The target is the phage tail assembly chaperone TAC from Kaistia soli, and the sequence used here may represent a single domain of it. The binder is a helical minibinder of 91 residues.

Target sequence: MELSNLRVNLVNIEQGAWVNKIPGLGDMALKVRGFGNADYERVSSELVAALPLAARGDEKESNRIATTLLVETVLLDWSGLTADAKPVPFSKEKAFELLSDPAYRDLANGVSWAAQRVARIFDDSIEADAKN

Starting binder sequence: MKREEFLKFLEKLEKRLEEVFEALEKGEVEPAEEVLEELEEVLEELDEEQFWNAEFFILRLEAIIDDPGDYVSYIFYKLFIKNEIERLKSQ

Modelled complex:
């Protein structure tokens, strides 16, 4: 076991970095903070504390919690997204719209995948992953 | 692993997650540990994309075993696997 394989990038987790080659997203790249960042921990605690025990396991509530966390604490930006051949600019409002819509579940999964992956990226450029 | 084989593996895993979560609520970790062992056993058969999926599942499951009250990790595990199954079916 190489020591470097045990390491996570704490700066990327807290501040975010660009991630590419995301399954299901083609040429898109996402700028994301990692799971377990300080805002993620705070907001997740608040959301769970406010959730009645009877609502646990409810799919609608689970989707709402996941969407809130991804939009508010994880997703910072995107590139390579178009509608009718025109770029769709990033905004938190647009992100919430898309991630709340089951038609765009591939984007939601891509954000989650990127949030876990970003902790293992050790160059500050998106191209570091592409060279491997 | 062939795509159809991986899809069937994920579908089996999705069904087991409900049983795993119920066991963890009772303080029983063995079902979660069995799933973790199965994931670790198949890692060498997986292509790169499948490997990253399996790693996501392993990390989320370990978080749940270490803190069964971590309901949010369960939410992401469940949603991720459901969405990935649907993505693979649509290809």
């Amino acid at each position: 076991m190489e020591l470097s394989n045990l390491r996570v990038n704490l700066v990327n987790i807290e501040q975010g970095a660009w991630v590419n080659k995301i399954p299901g997203l083609g040429d898109m790249a996402l700028k994301v903070r990692g799971f377990g960042n300080a805002d993620y921990e705070r907001v997740s605690s608040e959301l769970v504390a406010a959730l009645p025990l009877a609502a646990r396991g409810d799919e609608k509530e689970s989707n709402r919690i996941a969407t809130t966390l991804l939009v508010e604490t994880v997703l910072l930006d995107w590139s390579g997204l178009t509608a009718d051949a025109k770029p769709v600019p990033f905004s938190k409002e647009k992100a919430f719209e898309l991630l709340s819509d089951p038609a765009y579940r591939d984007l939601a999964n891509g954000v989650s995948w990127a949030a876990q992956r970003v902790a293992r990226i050790f160059d500050d450029s998106i191209e570091a992953d592409a060279k491997n | 692993m062939k795509r159809e084989e991986f899809l069937k593996f994920l579908e089996k895993l999705e069904k087991r997650l409900e049983e795993v979560f119920e066991a963890l609520e009772k303080g029983e970790v063995e079902p979660a540990e069995e799933v973790l062992e199965e994931l670790e056993e198949v890692l060498e058969e997986l292509d790169e994309e499948q490997f990253w999926n399996a790693e996501f599942f392993i990390l989320r499951l370990e978080a749940i075993i270490d803190d069964p009250g971590d309901y949010v990790s369960y939410i992401f595990y469940k949603l991720f696997i459901k969405n990935e199954i649907e993505r693979l079916k649509s290809q």

The site is largely helical. At its centre is a hydrophobic patch formed by target F35, Y40, A66, L69 and L70. Target N109, S112, W113, Q116 and R120 lie to one side, near a loop carrying K21 and P23, while target R56, G57, E59 and S62 form another flank. The binder meets this surface with its third and fourth helices.

All structures and effects described here come from computation, and none was measured experimentally. Each variant is compared with the parent sequence, the best design found up to that point, and every replacement is in the binder.

## Variant 1: F76I/R87Y

F76I/R87Y is predicted to bind far worse than the starting design. In the parent, binder F76 on helix 4 fills the central patch, and binder R87 rests against target D106. The variant gives no reliable model of the complex, so its contacts are unknown. Losing either the aromatic ring or the positive charge beside an aspartate could be responsible.

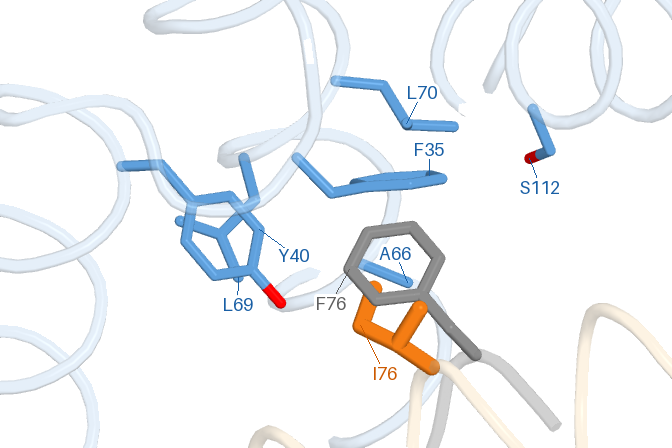
F76I with target F35, Y40, A66, L69 and L70, showing the old side chain in gray, the new one in orange and target residues in blue. Each close-up shows one of several predicted models, with close polar atoms joined by dashes; only those that persist from model to model count as bonds in the text.

## Variant 2: F56W/F76Y/F80G

Computed binding goes down sharply with F56W/F76Y/F80G, and again the binder cannot be placed with confidence. Binder F56 lay against target F35 and Q116, and binder F80 against target N109 and W113. The replacements enlarge one ring, add a hydroxyl to the ring in the central patch and substitute helix-weakening glycine for another. Their effects cannot be separated.

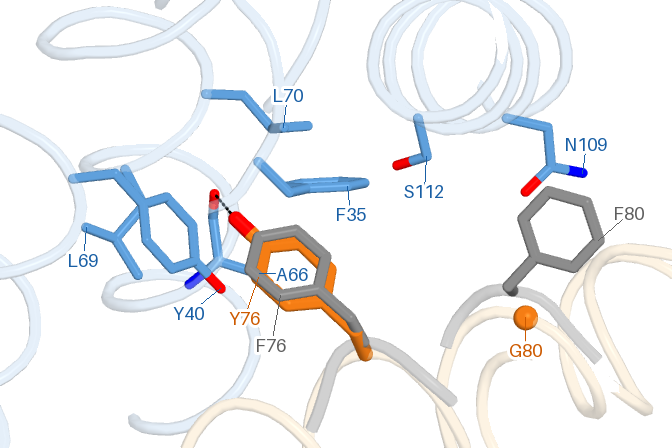
F76Y and F80G with target F35, Y40, A66, L69, L70 and N109.

## Variant 3: I75V/F76T/F80Q

I75V/F76T/F80Q is also predicted to bind much worse, with no dependable binding geometry. Valine shortens the side chain that met target S62 and I65, while threonine and glutamine replace aromatic rings with polar groups. Together they probably leave helix 4 with too little nonpolar surface for this site.

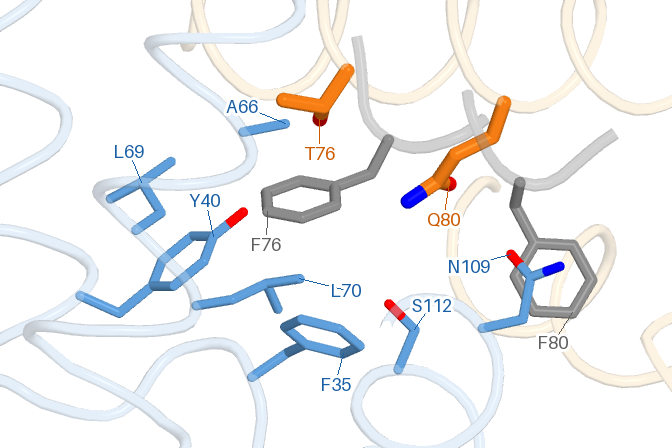
F76T and F80Q with target F35, Y40, A66, L69, L70 and N109.

## Variant 4: F21L/L79V

With F21L/L79V, computed binding goes up substantially. Binder position 21, on helix 1, had no stable contact and now grazes target R56 and G57. At binder position 79, leucine lay against target N63, whereas valine meets target S62. Binder K78 also gains hydrogen bonds to target S62 and the backbone of G57. The smaller side chains may let the binder settle against this flank, though neither can be credited alone. This variant becomes the parent sequence.

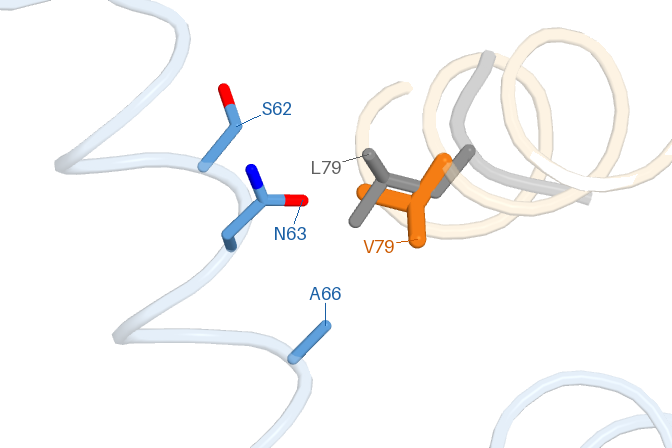
L79V with target S62, N63 and A66.

## Variant 5: E55Y/F76L/E84M

E55Y/F76L/E84M is predicted to bind far worse than the new parent. Binder Y55 gains a hydrogen bond to target R120, and binder M84, like the glutamate before it, only brushes target N109. Binder L76 keeps target Y40, A66 and L69 but loses F35 and L70. The binder shifts, and its F56 leaves target S112 and W113, suggesting that the new hydrogen bond cannot offset poorer aromatic packing.

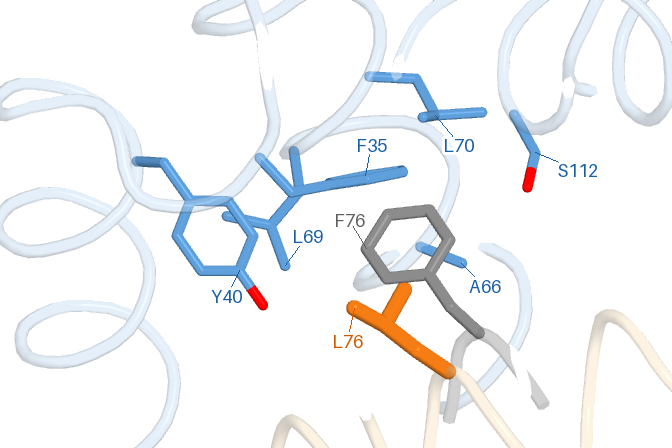
F76L with target F35, Y40, A66, L69 and L70.

## Variant 6: I64V

I64V leaves computed binding essentially unchanged, and the parent is retained. Neither side chain at this helix 3 position makes a lasting contact with the target, which is consistent with the removal of a methyl group mattering little.

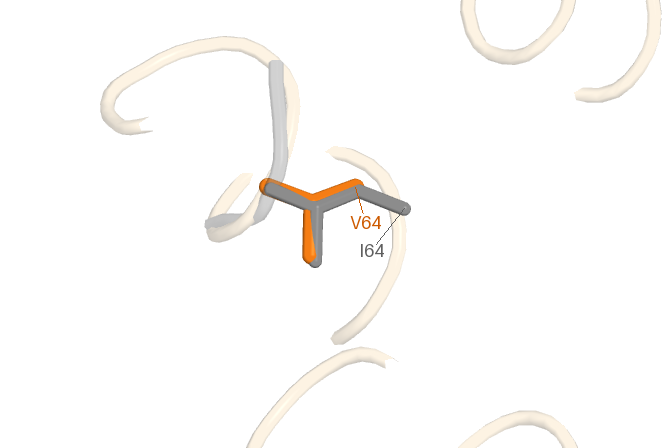
I64V, with no target residue near enough to be drawn.

## Variant 7: L21Q/F76L

Computed binding goes down steeply for L21Q/F76L. Binder Q21 grazes target R56 and G57 just as leucine did, while binder L76 again fails to reach target F35 and L70. Binder E55 gains a salt bridge to target R120, but binder F56 loses target W113. An incompletely filled central patch is a plausible cause, although the polar replacement in helix 1 may contribute.

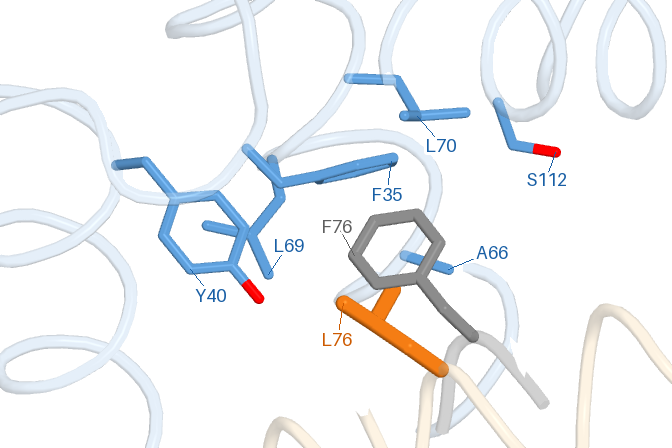
F76L beside target F35, Y40, A66, L69 and L70.

## Variant 8: E55W

E55W is predicted to bind much worse. Tryptophan, like glutamate, makes only marginal contact with target Q116, so its bulk adds little packing. Nearby, binder W52 loses target P23, binder F56 loses target W113, and binder R60 loses its hydrogen bond to target Q116. Added bulk, or the loss of a negative charge near target arginines, may unsettle helix 3.

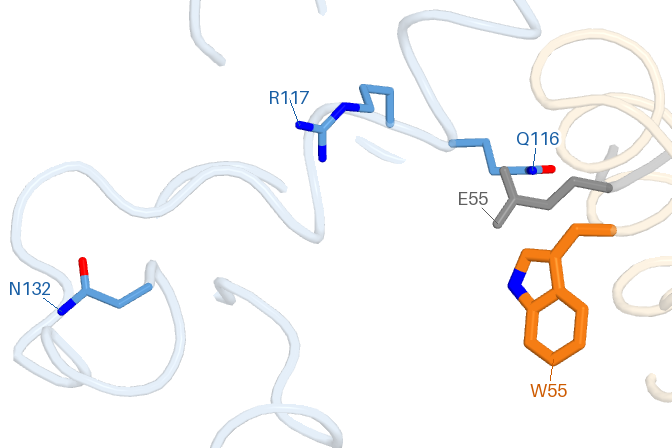
E55W with target Q116, R117 and N132.

## Variant 9: F76L

F76L alone makes computed binding go down by a large margin. Here leucine retains target F35 and Y40 but gives up A66, L69 and L70. Binder V72 also loses target L69, and binder K78 its hydrogen bond to target S62. In each model containing it, L76 covers only part of the patch. Hydrophobicity therefore seems insufficient without the reach of the flat phenyl ring.

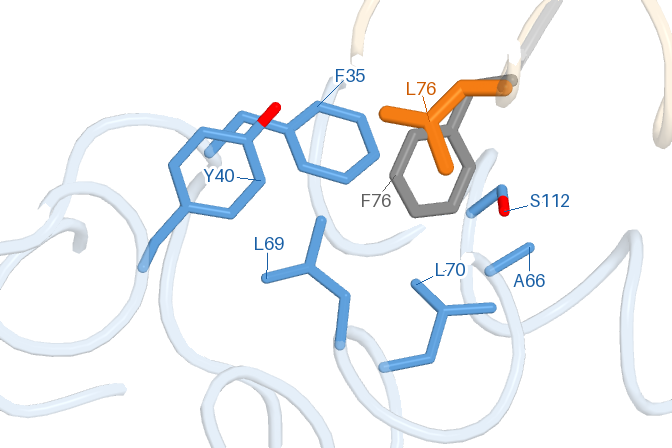
F76L against target F35, Y40, A66, L69 and L70.

## Variant 10: F56A

The F56A variant is predicted to bind far worse. In the parent, this helix 3 ring spans target F35, S112, W113 and Q116, of which alanine keeps only Q116. Neighbouring binder residues also lose contacts with target P23 and Q116. F56 thus appears to be a second anchor, whose packing between target aromatic residues a methyl group cannot reproduce.

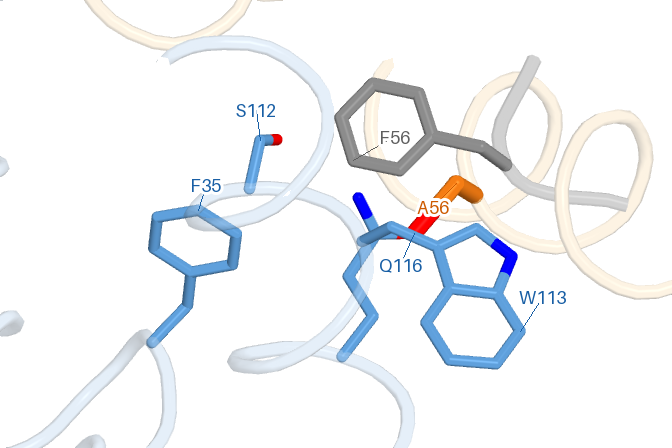
F56A with target F35, S112, W113 and Q116.

## Variant 11: L21G/E55Q

L21G/E55Q sends computed binding down considerably. Glycine loses the faint contact with target R56 and G57 and may destabilize helix 1. Binder Q55 only skims target Q116 and R120, and helix 3 loses the same contacts as with E55W. Since glutamine is close to glutamate in size, the recurrence hints that charge matters at position 55, but the glycine confounds the comparison.

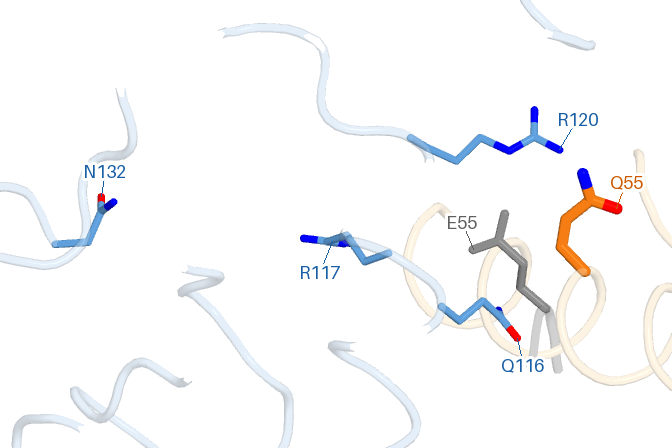
E55Q with target Q116, R117, R120 and N132.

## Variant 12: L59D

L59D is predicted to bind better. Aspartate lies against target Q116 as leucine did, and binder R60 loses its hydrogen bond to that residue, so the contacts do not account for the gain. A carboxylate may suit this polar edge better than leucine because target R120 is close by. L59D is carried into the parent sequence.

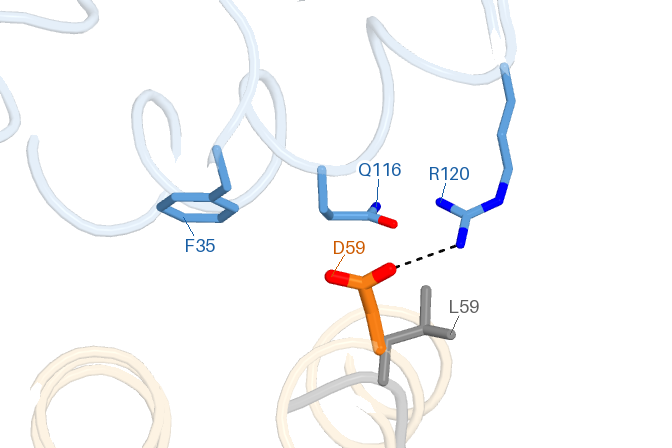
L59D with target F35, Q116 and R120.

## Variant 13: W52Q

Computed binding goes down with W52Q. Glutamine preserves the contact with target P23 and the backbone hydrogen bond to target W113, but loses the packing that the indole made on W113. Binder K78 and K82 also lose contacts with target S62 and E59, respectively. In this sequence context, the smaller side chain seems to leave the end of helix 3 less well supported.

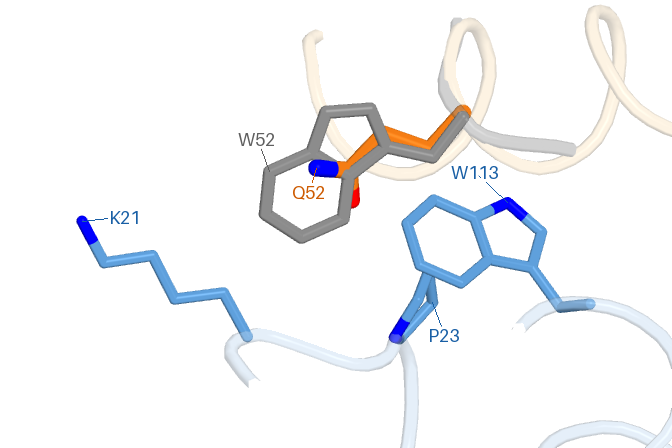
W52Q with target K21, P23 and W113.

## Variant 14: N53Y

N53Y is predicted to bind much worse. Asparagine made no persistent contact, and tyrosine only just reaches target N109. Binder F80 gains target S112, while binder K78 loses its hydrogen bond to target S62. These modest changes do not readily explain so large an effect.

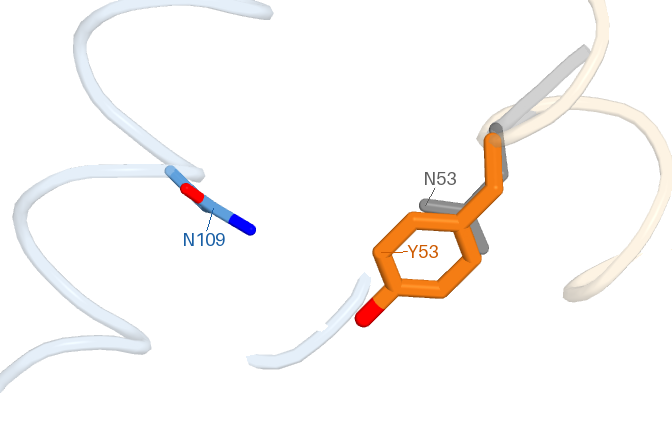
N53Y with target N109.

## Variant 15: D59N/N83A

For D59N/N83A, computed binding goes down markedly. Binder N59 lacks the charge of aspartate and no longer holds target Q116. Binder N83 had packed against target R105 and N109 and hydrogen-bonded to the latter, whereas alanine scarcely reaches either. Helix 3 also loses contacts with target W113. Polar interactions are weakened on both helices, so either replacement could be the main cause.

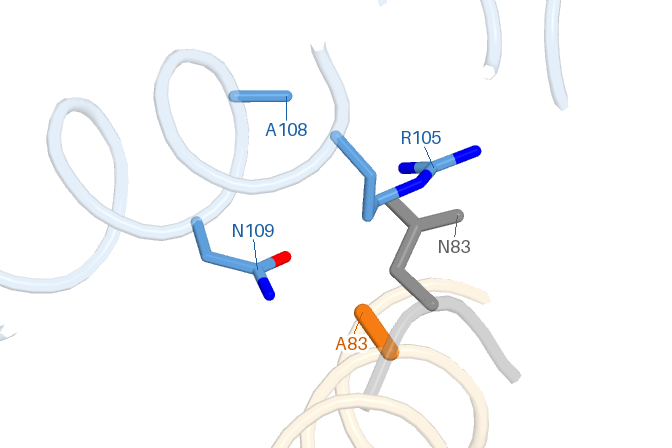
N83A with target R105, A108 and N109.

## Variant 16: F76Y/E84T

F76Y/E84T is predicted to bind far worse. Tyrosine keeps all the contacts of phenylalanine and adds a hydrogen bond to the backbone of target A66. Binder T84 hydrogen-bonds to target N109, and binder R87 gains a salt bridge to target D106. The contacts alone would suggest an improvement. Burying a hydroxyl in the hydrophobic patch may cost more than its hydrogen bond returns, or the β-branched threonine may weaken helix 4.

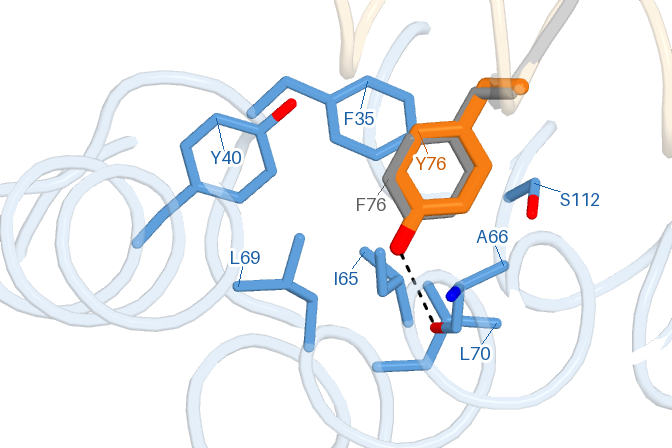
F76Y with target F35, Y40, A66, L69 and L70.

## Variant 17: R60M/K82R

With R60M/K82R, computed binding goes down a long way. Methionine packs against target F35 as arginine did, but binder R82 is only loosely in touch with target E59, against which lysine had packed. Binder V72 loses target L69, and binder K78 its hydrogen bond to target S62. Helix 4 may sit less closely, although the loss of charge at position 60 could also matter.

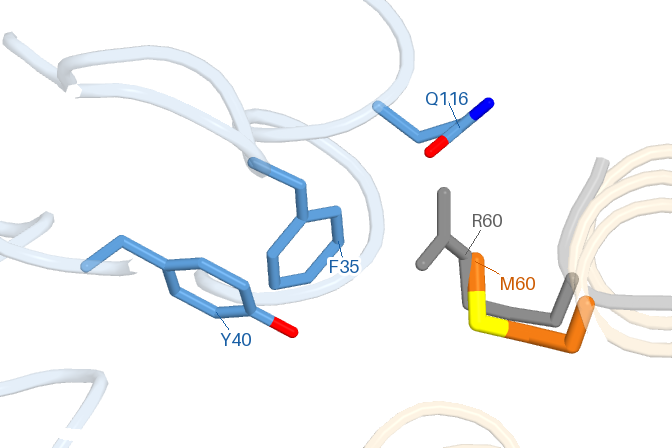
R60M with target F35, Y40 and Q116.

## Variant 18: W52Q/N53R/F57M

W52Q/N53R/F57M is predicted to bind better and is carried forward. Binder Q52 now keeps the contacts of tryptophan with target P23 and W113 and adds a hydrogen bond to the backbone of target K21. Binder R53 reaches target P23, which asparagine did not, while neither residue at binder position 57 contacts the target steadily. Because W52Q alone was unfavourable, its neighbours probably help glutamine fit against the loop, though their separate roles are unresolved.

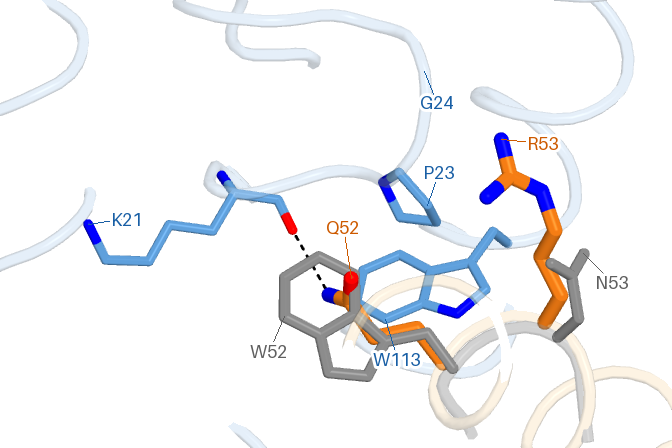
W52Q and N53R with target K21, P23, G24 and W113.

## The resulting design and the demands of the site

The best design overall is variant 18, which differs from the start by F21L/W52Q/N53R/F57M/L59D/L79V. It is predicted to bind far better than the starting design, with a confidently modelled interface in which binder D59 forms a salt bridge to target R120.

Final binder sequence: MKREEFLKFLEKLEKRLEEVLEALEKGEVEPAEEVLEELEEVLEELDEEQFQRAEFMIDRLEAIIDDPGDYVSYIFYKVFIKNEIERLKSQ

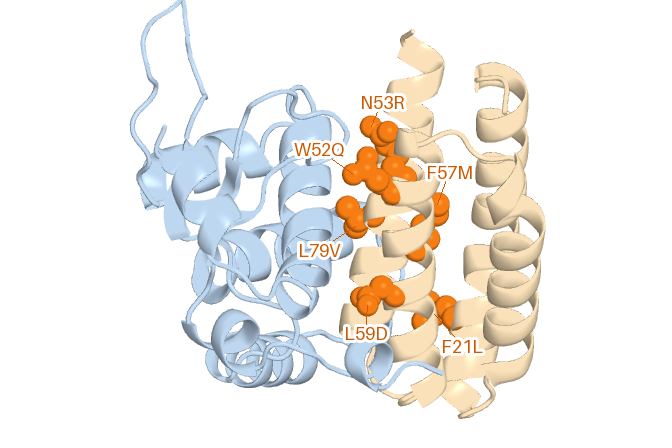
The final complex, with the target in pale blue, the binder in pale orange and the side chains that differ from the start as orange spheres.

The predictions favor two phenylalanine anchors. Binder F76 spans the central hydrophobic patch, and binder F56 packs against target F35 and W113. Binder V72, I75, V79 and F80 extend this nonpolar face, although the evidence for valine at 79 is shared with leucine at 21.

Around the anchors, the predictions favor polar and charged side chains. Binder D59 complements target R120, binder K78 bonds to target G57 and S62, binder K82 pairs with target E59, and binder N83 bonds to target N109. Of these, only D59 was tested by a single replacement. At the target loop around P23, binder Q52 is favored in combination with R53 and M57, but not alone.

The changes to avoid are shrinking either anchor and introducing bulky aromatics such as Y53 or W55 at the rim. Every variant that replaced F76 or E55 is predicted to bind far worse, even those that gained hydrogen bonds. The computed results favor polar contacts at the edge of an intact, well-filled nonpolar centre.